# Mutating a minibinder against a polymerase beta nucleotidyltransferase domain

The target is a polymerase beta nucleotidyltransferase domain-containing protein from Acidithiobacillus.

Target sequence: MHIHGQTLGKALRSQAKAQAQSMRNQIREQLVPAVAQYLPIESVWVFGSVARNEPSTNSDADVLLMLAAEIDEKTVFRSIRKALRDADLSFSCDVIAWTPKGYADRSSSQIAFFTEIMKERILLWESTNNRQNQYAG

Starting binder sequence: MSERFFVAIRFRPILPTPEGELGPDISIFFRDVRDEAEARERIRERLRADLGIDEFRVLEAESEPLAPA

Predicted structure:
């Protein structure tokens, strides 16, 4: 009973989880700063297979951006496109971006589509974390 | 000798509501696809598999070569 579960089944589950963690780290470390240069973001989340630790080798990442202000849809589209080029991620992303009004409208409607995203999502970044660095040093 | 593209598609899923309301604006950026048709096929398959949605409406689509080798 030595290490059989460790060799095959555990290695496969660990590899999928490690890939999901790597994708989440890339989004947090590379995509978030790139988007923040163009858009006022309040928070960034993942959902889908990356959130479930179940990505396949060709999985895209599903990203939800919560914007801090009302911004027209064309500006949001162009800004995200530029940010994804700057981020140079090793995988494709699909992105949902919600303004405060868009979020309020969807959450109050309780439409099943949005309910499933809200159950599954994992927070990667939130703007309030930036308040700790107050000194100009 | 297949070319690869960076494809950006902005679309709205058609929600399963009584009125068939359009869902939120979703932008998907595919870093490595053969063409826009593949990107649209991937969107359809994902909406079905992840969200149980059959239909969506494309608002904008842009393509550019990823970086020819």
């Amino acid at each position: 009973m030595h290490i059989h579960g460790q060799t095959l089944g555990k290695a496969l589950r660990s590899q999928a989880k490690a890939q999901a963690q790597s994708m989440r780290n890339q989004i947090r470390e590379q995509l978030v700063p790139a988007v923040a240069q163009y858009l006022p973001i309040e928070s960034v989340w993942v959902f889908g297979s990356v959130a479930r630790n179940e990505p396949s080798t060709n999985s895209d990442a599903d990203v939800l951006l919560m914007l801090a202000a009302e911004i027209d849809e064309k500006t949001v589209f162009r800004s995200i496109r530029k940010a994804l080029r700057d981020a140079d991620l090793s995988f494709s992303c699909d992105v949902i971006a919600w303004t405060p009004k868009g979020y309020a409208d969807r959450s109050s409607s309780q439409i099943a589509f949005f309910t499933e995203i809200m159950k599954e999502r994992i927070l990667l970044w939130e703007s309030t974390n930036n308040r700790q660095n107050q000194y100009a040093g | 000798m297949s070319e690869r593209f960076f494809v950006a598609i902005r679309f709205r899923p058609i929600l399963p509501t009584p009125e068939g309301e359009l869902g939120p604006d979703i932008s998907i950026f595919f870093r490595d696809v053969r063409d826009e048709a593949e990107a649209r096929e991937r969107i359809r398959e994902r909406l079905r598999a992840d969200l149980g949605i059959d239909e969506f409406r494309v608002l904008e689509a842009e393509s550019e070569p990823l970086a020819p080798a």

All structures and outcomes here are computed predictions, and none has been checked by experiment.

Design 1. The starting binder is the first incumbent, the design to beat, and it receives Ala8→Val + Arg46→Tyr. Ala8 rests on the target's Phe77, while helical Arg46 forms salt bridges with the target's Asp62 and Asp94. With the pair introduced, predicted affinity falls, and both mutations are dropped. No reliable bound arrangement emerges. Losing a positive charge beside the aspartates is a plausible cause, though the valine may contribute.

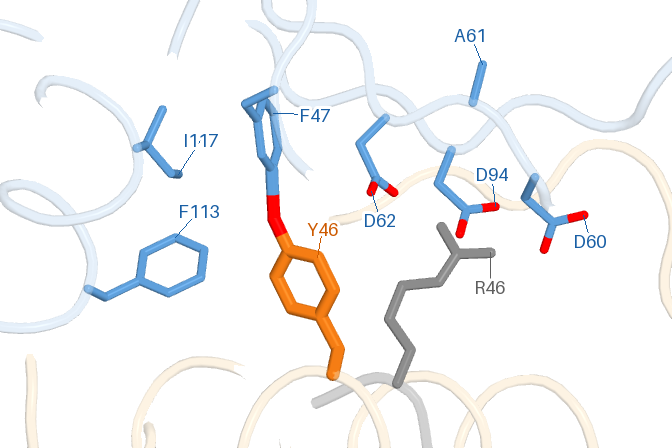
Arg46→Tyr near the target's Asp62, Asp94 and Phe113, with the old side chain gray, the new one orange and target residues blue. Here and below, any dashes link polar atoms that lie close in one sampled model; some don't hold up in repeat predictions, and the text doesn't count them.

Design 2. Ser27→Glu + Ile28→Met alters neighbors on the binder's second strand. Ser27 grazes the target's Phe77 and Val95, and Ile28 lies against its Asp94. When these are modeled, the complex is destabilized, so the incumbent stays. The binder's placement becomes uncertain. A carboxylate may be unwelcome beside those nonpolar residues, but its effect cannot be separated from the methionine's.

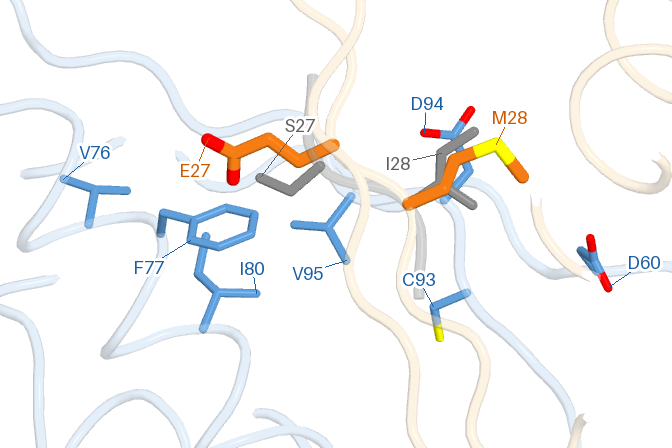
Ser27→Glu + Ile28→Met near the target's Phe77, Asp94 and Val95.

Design 3. Asp50→Ser changes a helix residue that has no lasting contact with the target. Predicted binding holds, and the mutation is not kept. Serine makes no consistent contact either, which probably explains why removing the charge matters little in this pose.

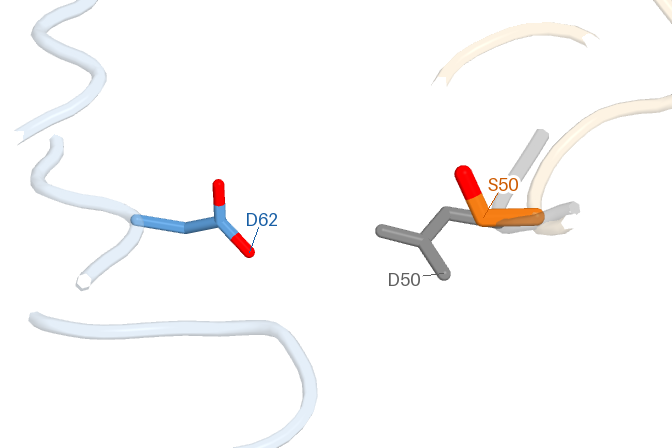
Asp50→Ser with the target's Asp62.

Design 4. Phe6→Val + Phe29→His replaces two aromatic residues. Phe6, on the first strand, touches the target's Leu84 and Arg85. Phe29, on the second, sits among its Phe77, Ile80, Arg81, Leu84 and Val95. For this binder, the pair is predicted to help binding greatly, and it becomes the incumbent.

Val6 now meets the target's Arg81 and Leu84. His29 keeps most of the old packing, hydrogen-bonds to the backbone of Phe77 and pairs backbone to backbone with Val95. The binder's Arg31 also gains hydrogen bonds to the target's backbone at Leu84, Ala87 and Phe91. Smaller side chains may let the strands seat more closely, though neither mutation can claim the credit alone.

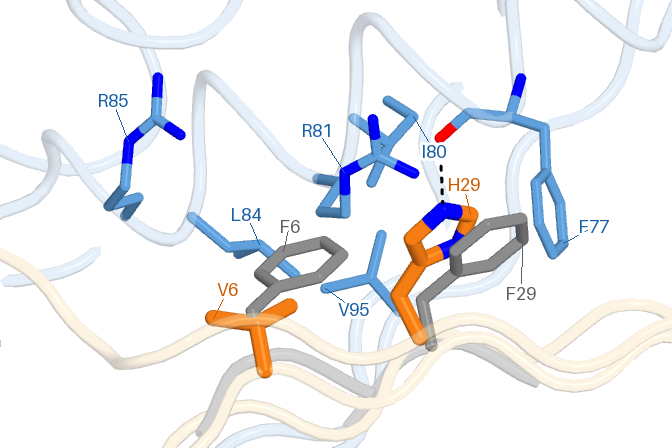
Phe6→Val + Phe29→His near the target's Phe77, Arg81, Leu84 and Val95, with the old binder laid onto the new pose.

Design 5. Ala67→Gln falls in the binder's tail, where alanine does not engage the target. Swap it in and the binder is expected to bind much like the incumbent, which stays. Glutamine finds no regular partner, so the position probably lies outside the interface.

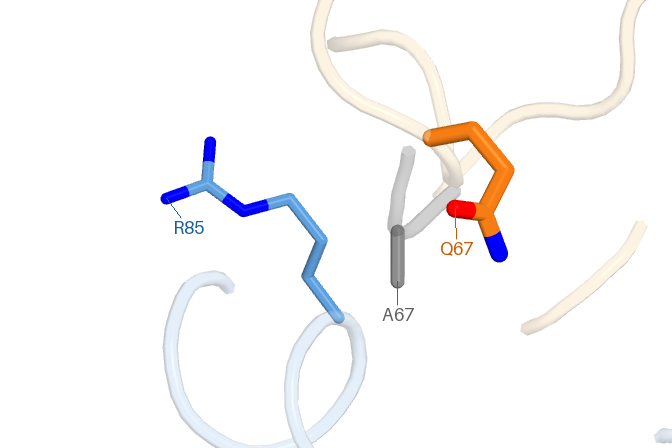
Ala67→Gln with the target's Arg85.

Design 6. The mutations are Phe30→Arg + Glu64→Arg. Phe30 leans on the target's Asp94, and Glu64, on the third strand, forms salt bridges with its Arg81 and Arg85. With both introduced, computed affinity falls, and neither is retained. Arg30 gains a salt bridge to the target's Asp60, but Arg64 puts a positive charge beside Arg85. The pose shifts, and the binder's Val6 loses its packing. Turning attraction into repulsion likely costs more than the new bridge returns.

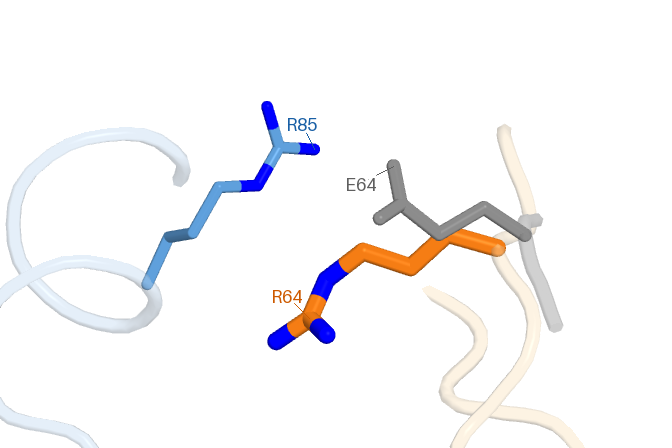
Glu64→Arg beside the target's Arg85, with the old binder laid onto the new pose.

Design 7. Ile26→Met + Arg31→Lys again changes the second strand. Ile26 contacts the target's Phe113 and Phe114. Arg31 hydrogen-bonds to the target's backbone at Leu84, Ala87 and Phe91, and its own backbone pairs with Cys93. When the pair is modeled, the complex is strongly destabilized, and the incumbent stands.

Met26 retains only Phe113, while Lys31 keeps just the Phe91 hydrogen bond and lies against the target's Ser92. Arginine's broad guanidinium group can reach several backbone carbonyls at once, which lysine apparently cannot match here. Poorer packing at position 26 may add to the loss.

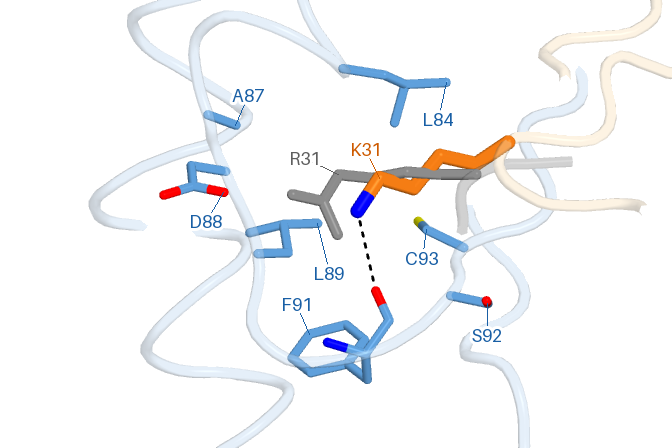
Arg31→Lys near the target's Leu84, Ala87, Phe91 and Cys93.

Design 8. Ser27→Thr adds a methyl group to a strand residue that only brushes the target's Val95 and Ile96. Predicted binding improves, and this design takes over as incumbent. Thr27 settles against the target's Phe77. Threonine's branching also suits a β-strand, so both packing and backbone preference may help. The gain comes even though the binder's His29 loses its hydrogen bond to Phe77 and its contact with Arg81.

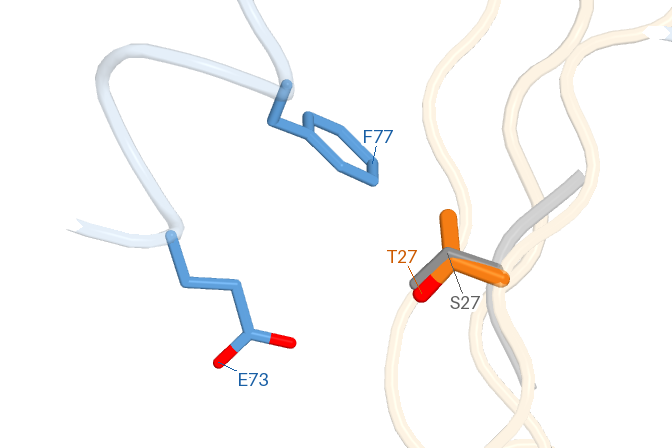
Ser27→Thr near the target's Glu73 and Phe77.

Design 9. The mutations are His29→Val + Glu62→Ile. His29 lies against the target's Phe77 and Ile80 and pairs with the backbone of Val95. The binder's Glu62 touches Phe77 and forms a salt bridge with the target's Arg81. The combination is predicted to hinder binding severely and is discarded. The complex has no dependable pose. Valine may fill the histidine's space poorly, and isoleucine cannot pair with arginine's charge, so either could be responsible.

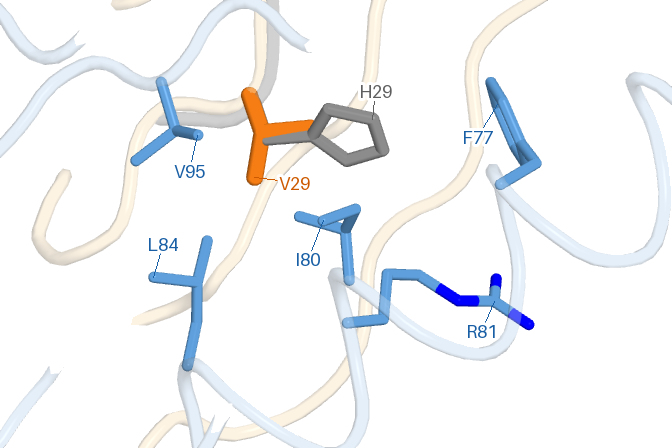
His29→Val near the target's Phe77, Ile80 and Val95, with the variant laid onto the earlier design's pose.

Design 10. Arg46→Val changes the helix residue that bridges to the target's Asp62 and Asp94 and also touches its Phe113. Swap it in and the binder ends up far weaker in the prediction, leaving the incumbent in place. Val46 still reaches Phe113, but the salt bridges are gone. This lone mutation suggests that nonpolar contact cannot replace the positive charge, in keeping with the tyrosine in design 1.

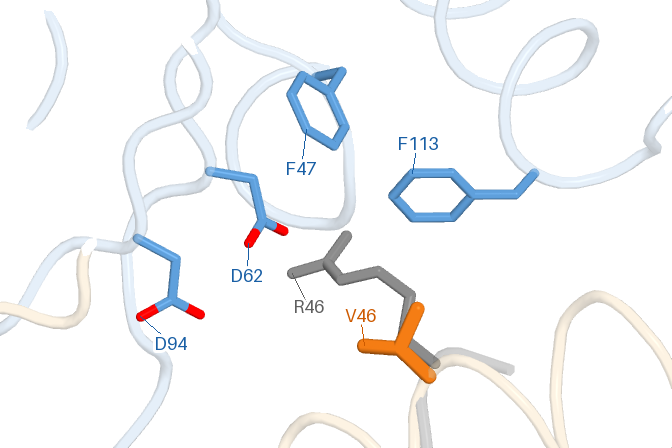
Arg46→Val near the target's Asp62, Asp94 and Phe113.

Design 11. Asp50→Ser returns, now in an incumbent whose Asp50 touches the target's Phe113. With serine introduced, predicted affinity rises, and the mutation is carried forward. Ser50 keeps that contact, while the binder's Leu51 loses its own with Phe113, so the contacts offer no obvious explanation. A neutral residue may sit more comfortably by the aromatic ring and the target's nearby Glu116. In design 3 this position was out of contact, which could explain why the same mutation made no difference there.

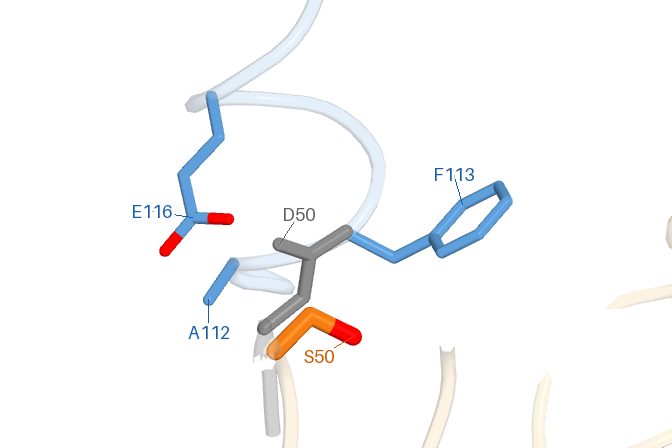
Asp50→Ser near the target's Ala112, Phe113 and Glu116.

Design 12. Phe30→Trp + Leu66→Met changes a strand residue resting on the target's Asp94 and a tail residue resting on its Arg85. When they are modeled, the complex is destabilized, and both are set aside. Trp30 adds a hydrogen bond to Asp94, and some contacts appear elsewhere, while Met66 only skims the target's Leu84 and Arg85. Looser tail packing or the bulkier ring might be the cost, but the contacts do not settle it.

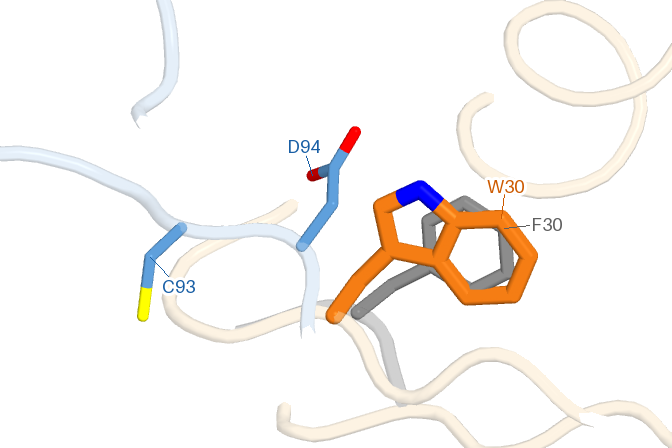
Phe30→Trp beside the target's Cys93 and Asp94.

Design 13. Thr27→Phe puts an aromatic ring where threonine meets the target's Phe77. Predicted binding worsens sharply, so threonine stays. No trustworthy docked structure results. The site probably has room for an extra methyl group but not for a ring, which could push the strand away from the target.

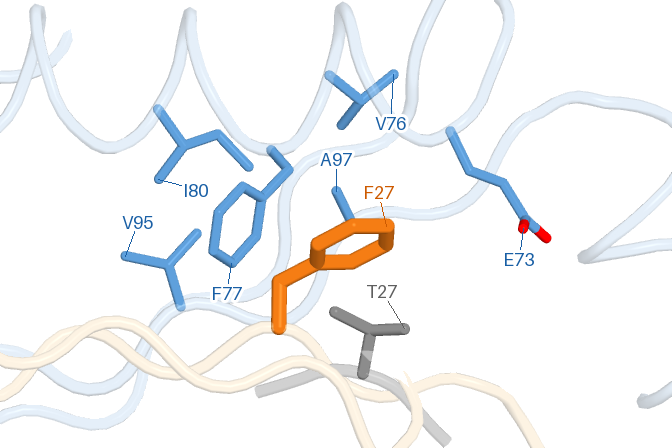
Thr27→Phe among the target's Glu73, Phe77, Ile80 and Val95.

Design 14. Arg42→Lys + Arg46→Lys exchanges two basic residues on the helix. Arg42 forms salt bridges with the target's Asp60 and Asp94. Arg46 does so with Asp62 and Asp94, and touches Phe113. For this binder, the pair is predicted to help binding, and it becomes the incumbent.

The lysines preserve all those bridges, and Lys46 now lies against Asp94 rather than Phe113. Unlike tyrosine or valine, lysine keeps the charge, and its compact tip may fit the clustered aspartates better than arginine's. The two contributions are not separated.

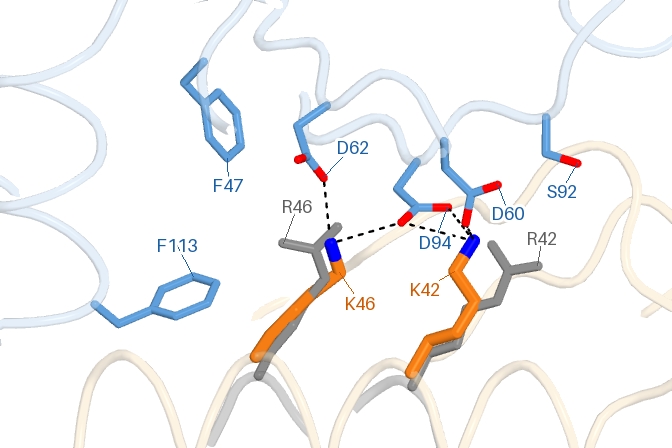
Arg42→Lys + Arg46→Lys near the target's Asp60, Asp62 and Asp94.

Design 15. Glu45→Arg + Glu55→Lys reverses charges on the helix and the following loop, where neither glutamate engages the target. Swap them in and the binder is expected to bind about as well as the incumbent, which is retained. The new residues also stay clear of the target, although the binder's His29 loses its packing with Val95. Added positive charge seems to do little without a partner.

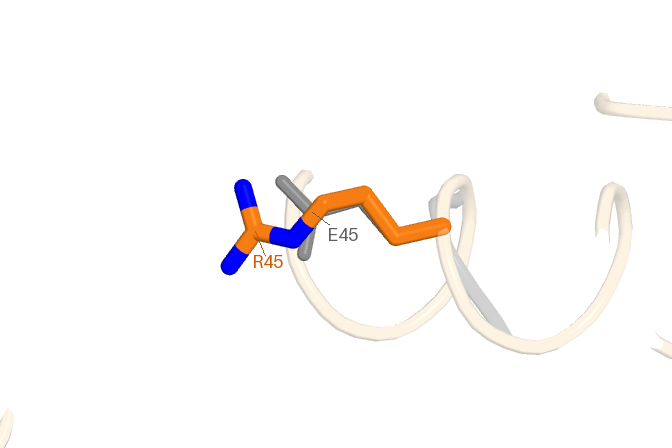
Glu45→Arg, with no target residue close enough to be drawn.

Design 16. Asp25→Glu lengthens a loop residue whose backbone hydrogen-bonds to the target's Arg106. With it introduced, computed affinity holds steady, and the aspartate stays. Glu25 keeps the bond but brings its charge near the target's Glu73, and the binder's Glu64 loses its packing against Arg81. Because the bond at position 25 uses the backbone, side-chain length probably matters little.

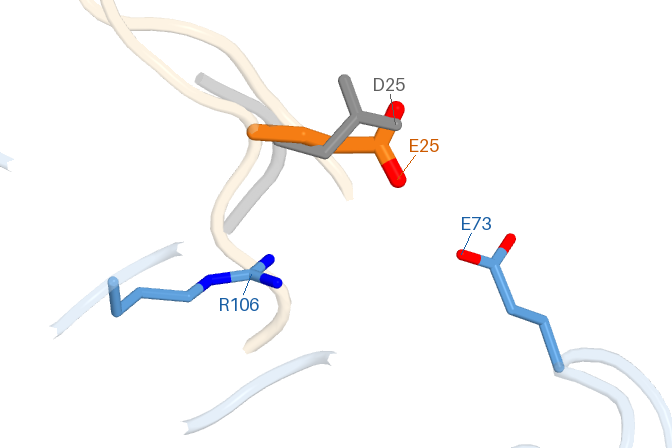
Asp25→Glu near the target's Glu73 and Arg106.

Design 17. The mutations are Ala8→Val + Ser50→Asp. Ala8 touches the target's Phe77, and Ser50 touches its Phe113. When both are modeled, the complex is greatly destabilized, and the incumbent is unchanged.

Val8 still meets Phe77, but Asp50 leaves Phe113 and grazes the target's Glu116. Despite new polar contacts from the binder's Asp25 and His29, its Pro24 and Ile26 lose Phe114, and its Arg31 loses the bond to Ala87. Charge repulsion at position 50 would agree with design 11. Crowding by valine is also possible, as in design 1, but that mutation is never modeled alone.

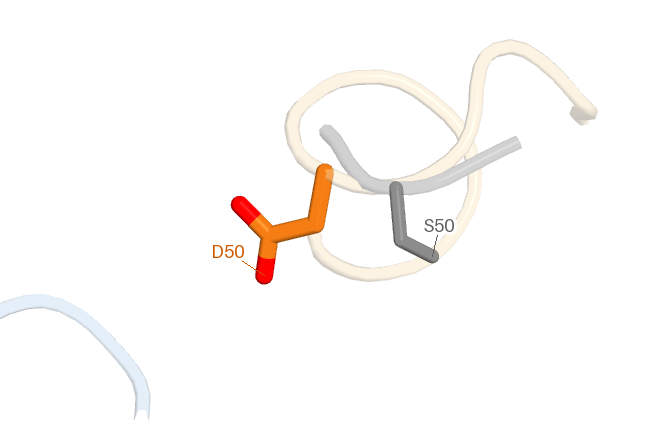
Ser50→Asp, with the old binder laid onto the new pose and no target residue close enough to be drawn.

Design 18. Ala8→Gly + Gly23→Ala removes a methyl group that touches the target's Phe77 and adds one at a loop position with no regular contact. Predicted binding holds, and neither mutation is adopted. Gly8 makes only glancing contact with the target's Phe77 and Arg81, while Ala23 picks up its Ile111. The binder's Pro24 trades Ile111 for Arg106. These small gains and losses may cancel.

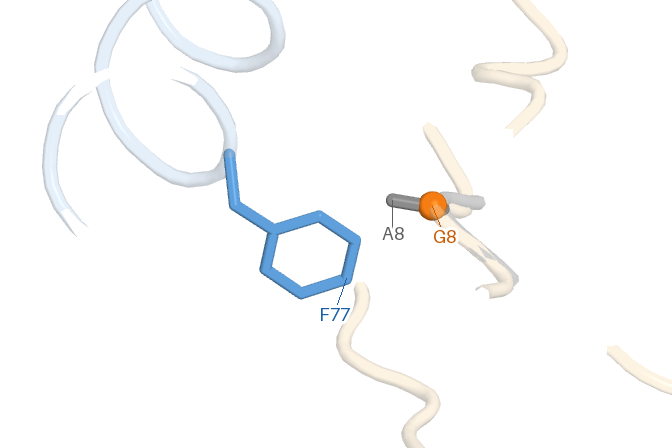
Ala8→Gly beside the target's Phe77.

Design 19. Glu38→His changes a helix residue that has no persistent partner on the target. The mutation is predicted to be binding-neutral and is not kept. His38 likewise makes no lasting contact, which probably explains the result, and the binder's His29 loses its packing with Val95 at no evident cost.

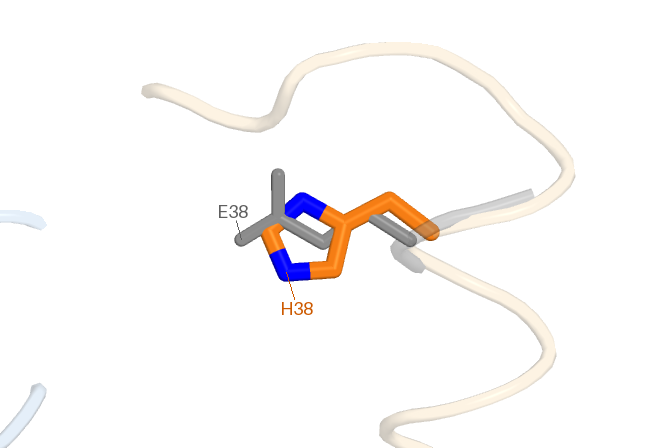
Glu38→His, with no target residue close enough to be drawn.

The best binder overall is design 14, which carries Phe6→Val + Ser27→Thr + Phe29→His + Arg42→Lys + Arg46→Lys + Asp50→Ser. It is predicted to bind far better than the starting binder, with a confidently modeled interface.

Final binder sequence: MSERFVVAIRFRPILPTPEGELGPDITIHFRDVRDEAEAREKIREKLRASLGIDEFRVLEAESEPLAPA

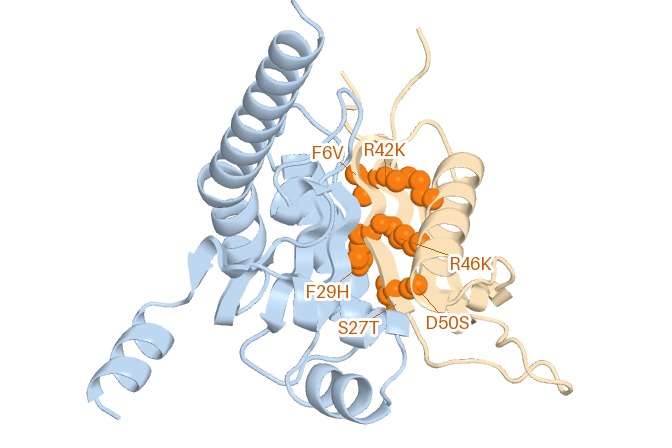
The final complex, with the target pale blue, the binder pale orange and side chains that differ from the start as orange spheres.

Against this target, the predictions favor a binder strand that pairs with the backbone at Cys93 and Val95 and presents modest side chains to the helix bearing Phe77, Ile80 and Leu84. Threonine suits binder position 27, whereas phenylalanine does not. Valine at 6 and histidine at 29 are favored as a pair, and a small residue appears safest at 8. Arg31 seems worth preserving for its hydrogen bonds to the target's backbone. Nearby, the binder's Pro24, Ile26 and Leu51 cover the hydrophobic patch formed by the target's Ile111, Phe113 and Phe114.

The predictions also favor matching charges locally. The target's Asp60, Asp62 and Asp94 call for basic residues at binder positions 42 and 46, with two lysines faring best, and its Arg81 and Arg85 appear to want glutamates at binder positions 62 and 64. A small neutral residue suits position 50, near the target's Phe113 and Glu116.

The changes to avoid are removing the charge at 46, adding bulk at 27 beyond threonine and, on evidence from paired mutations, placing like charges together or losing the acids at 62 and 64. The mutations at binder positions 38, 45, 55 and 67, which make no lasting contact with the target, leave predicted binding essentially unchanged.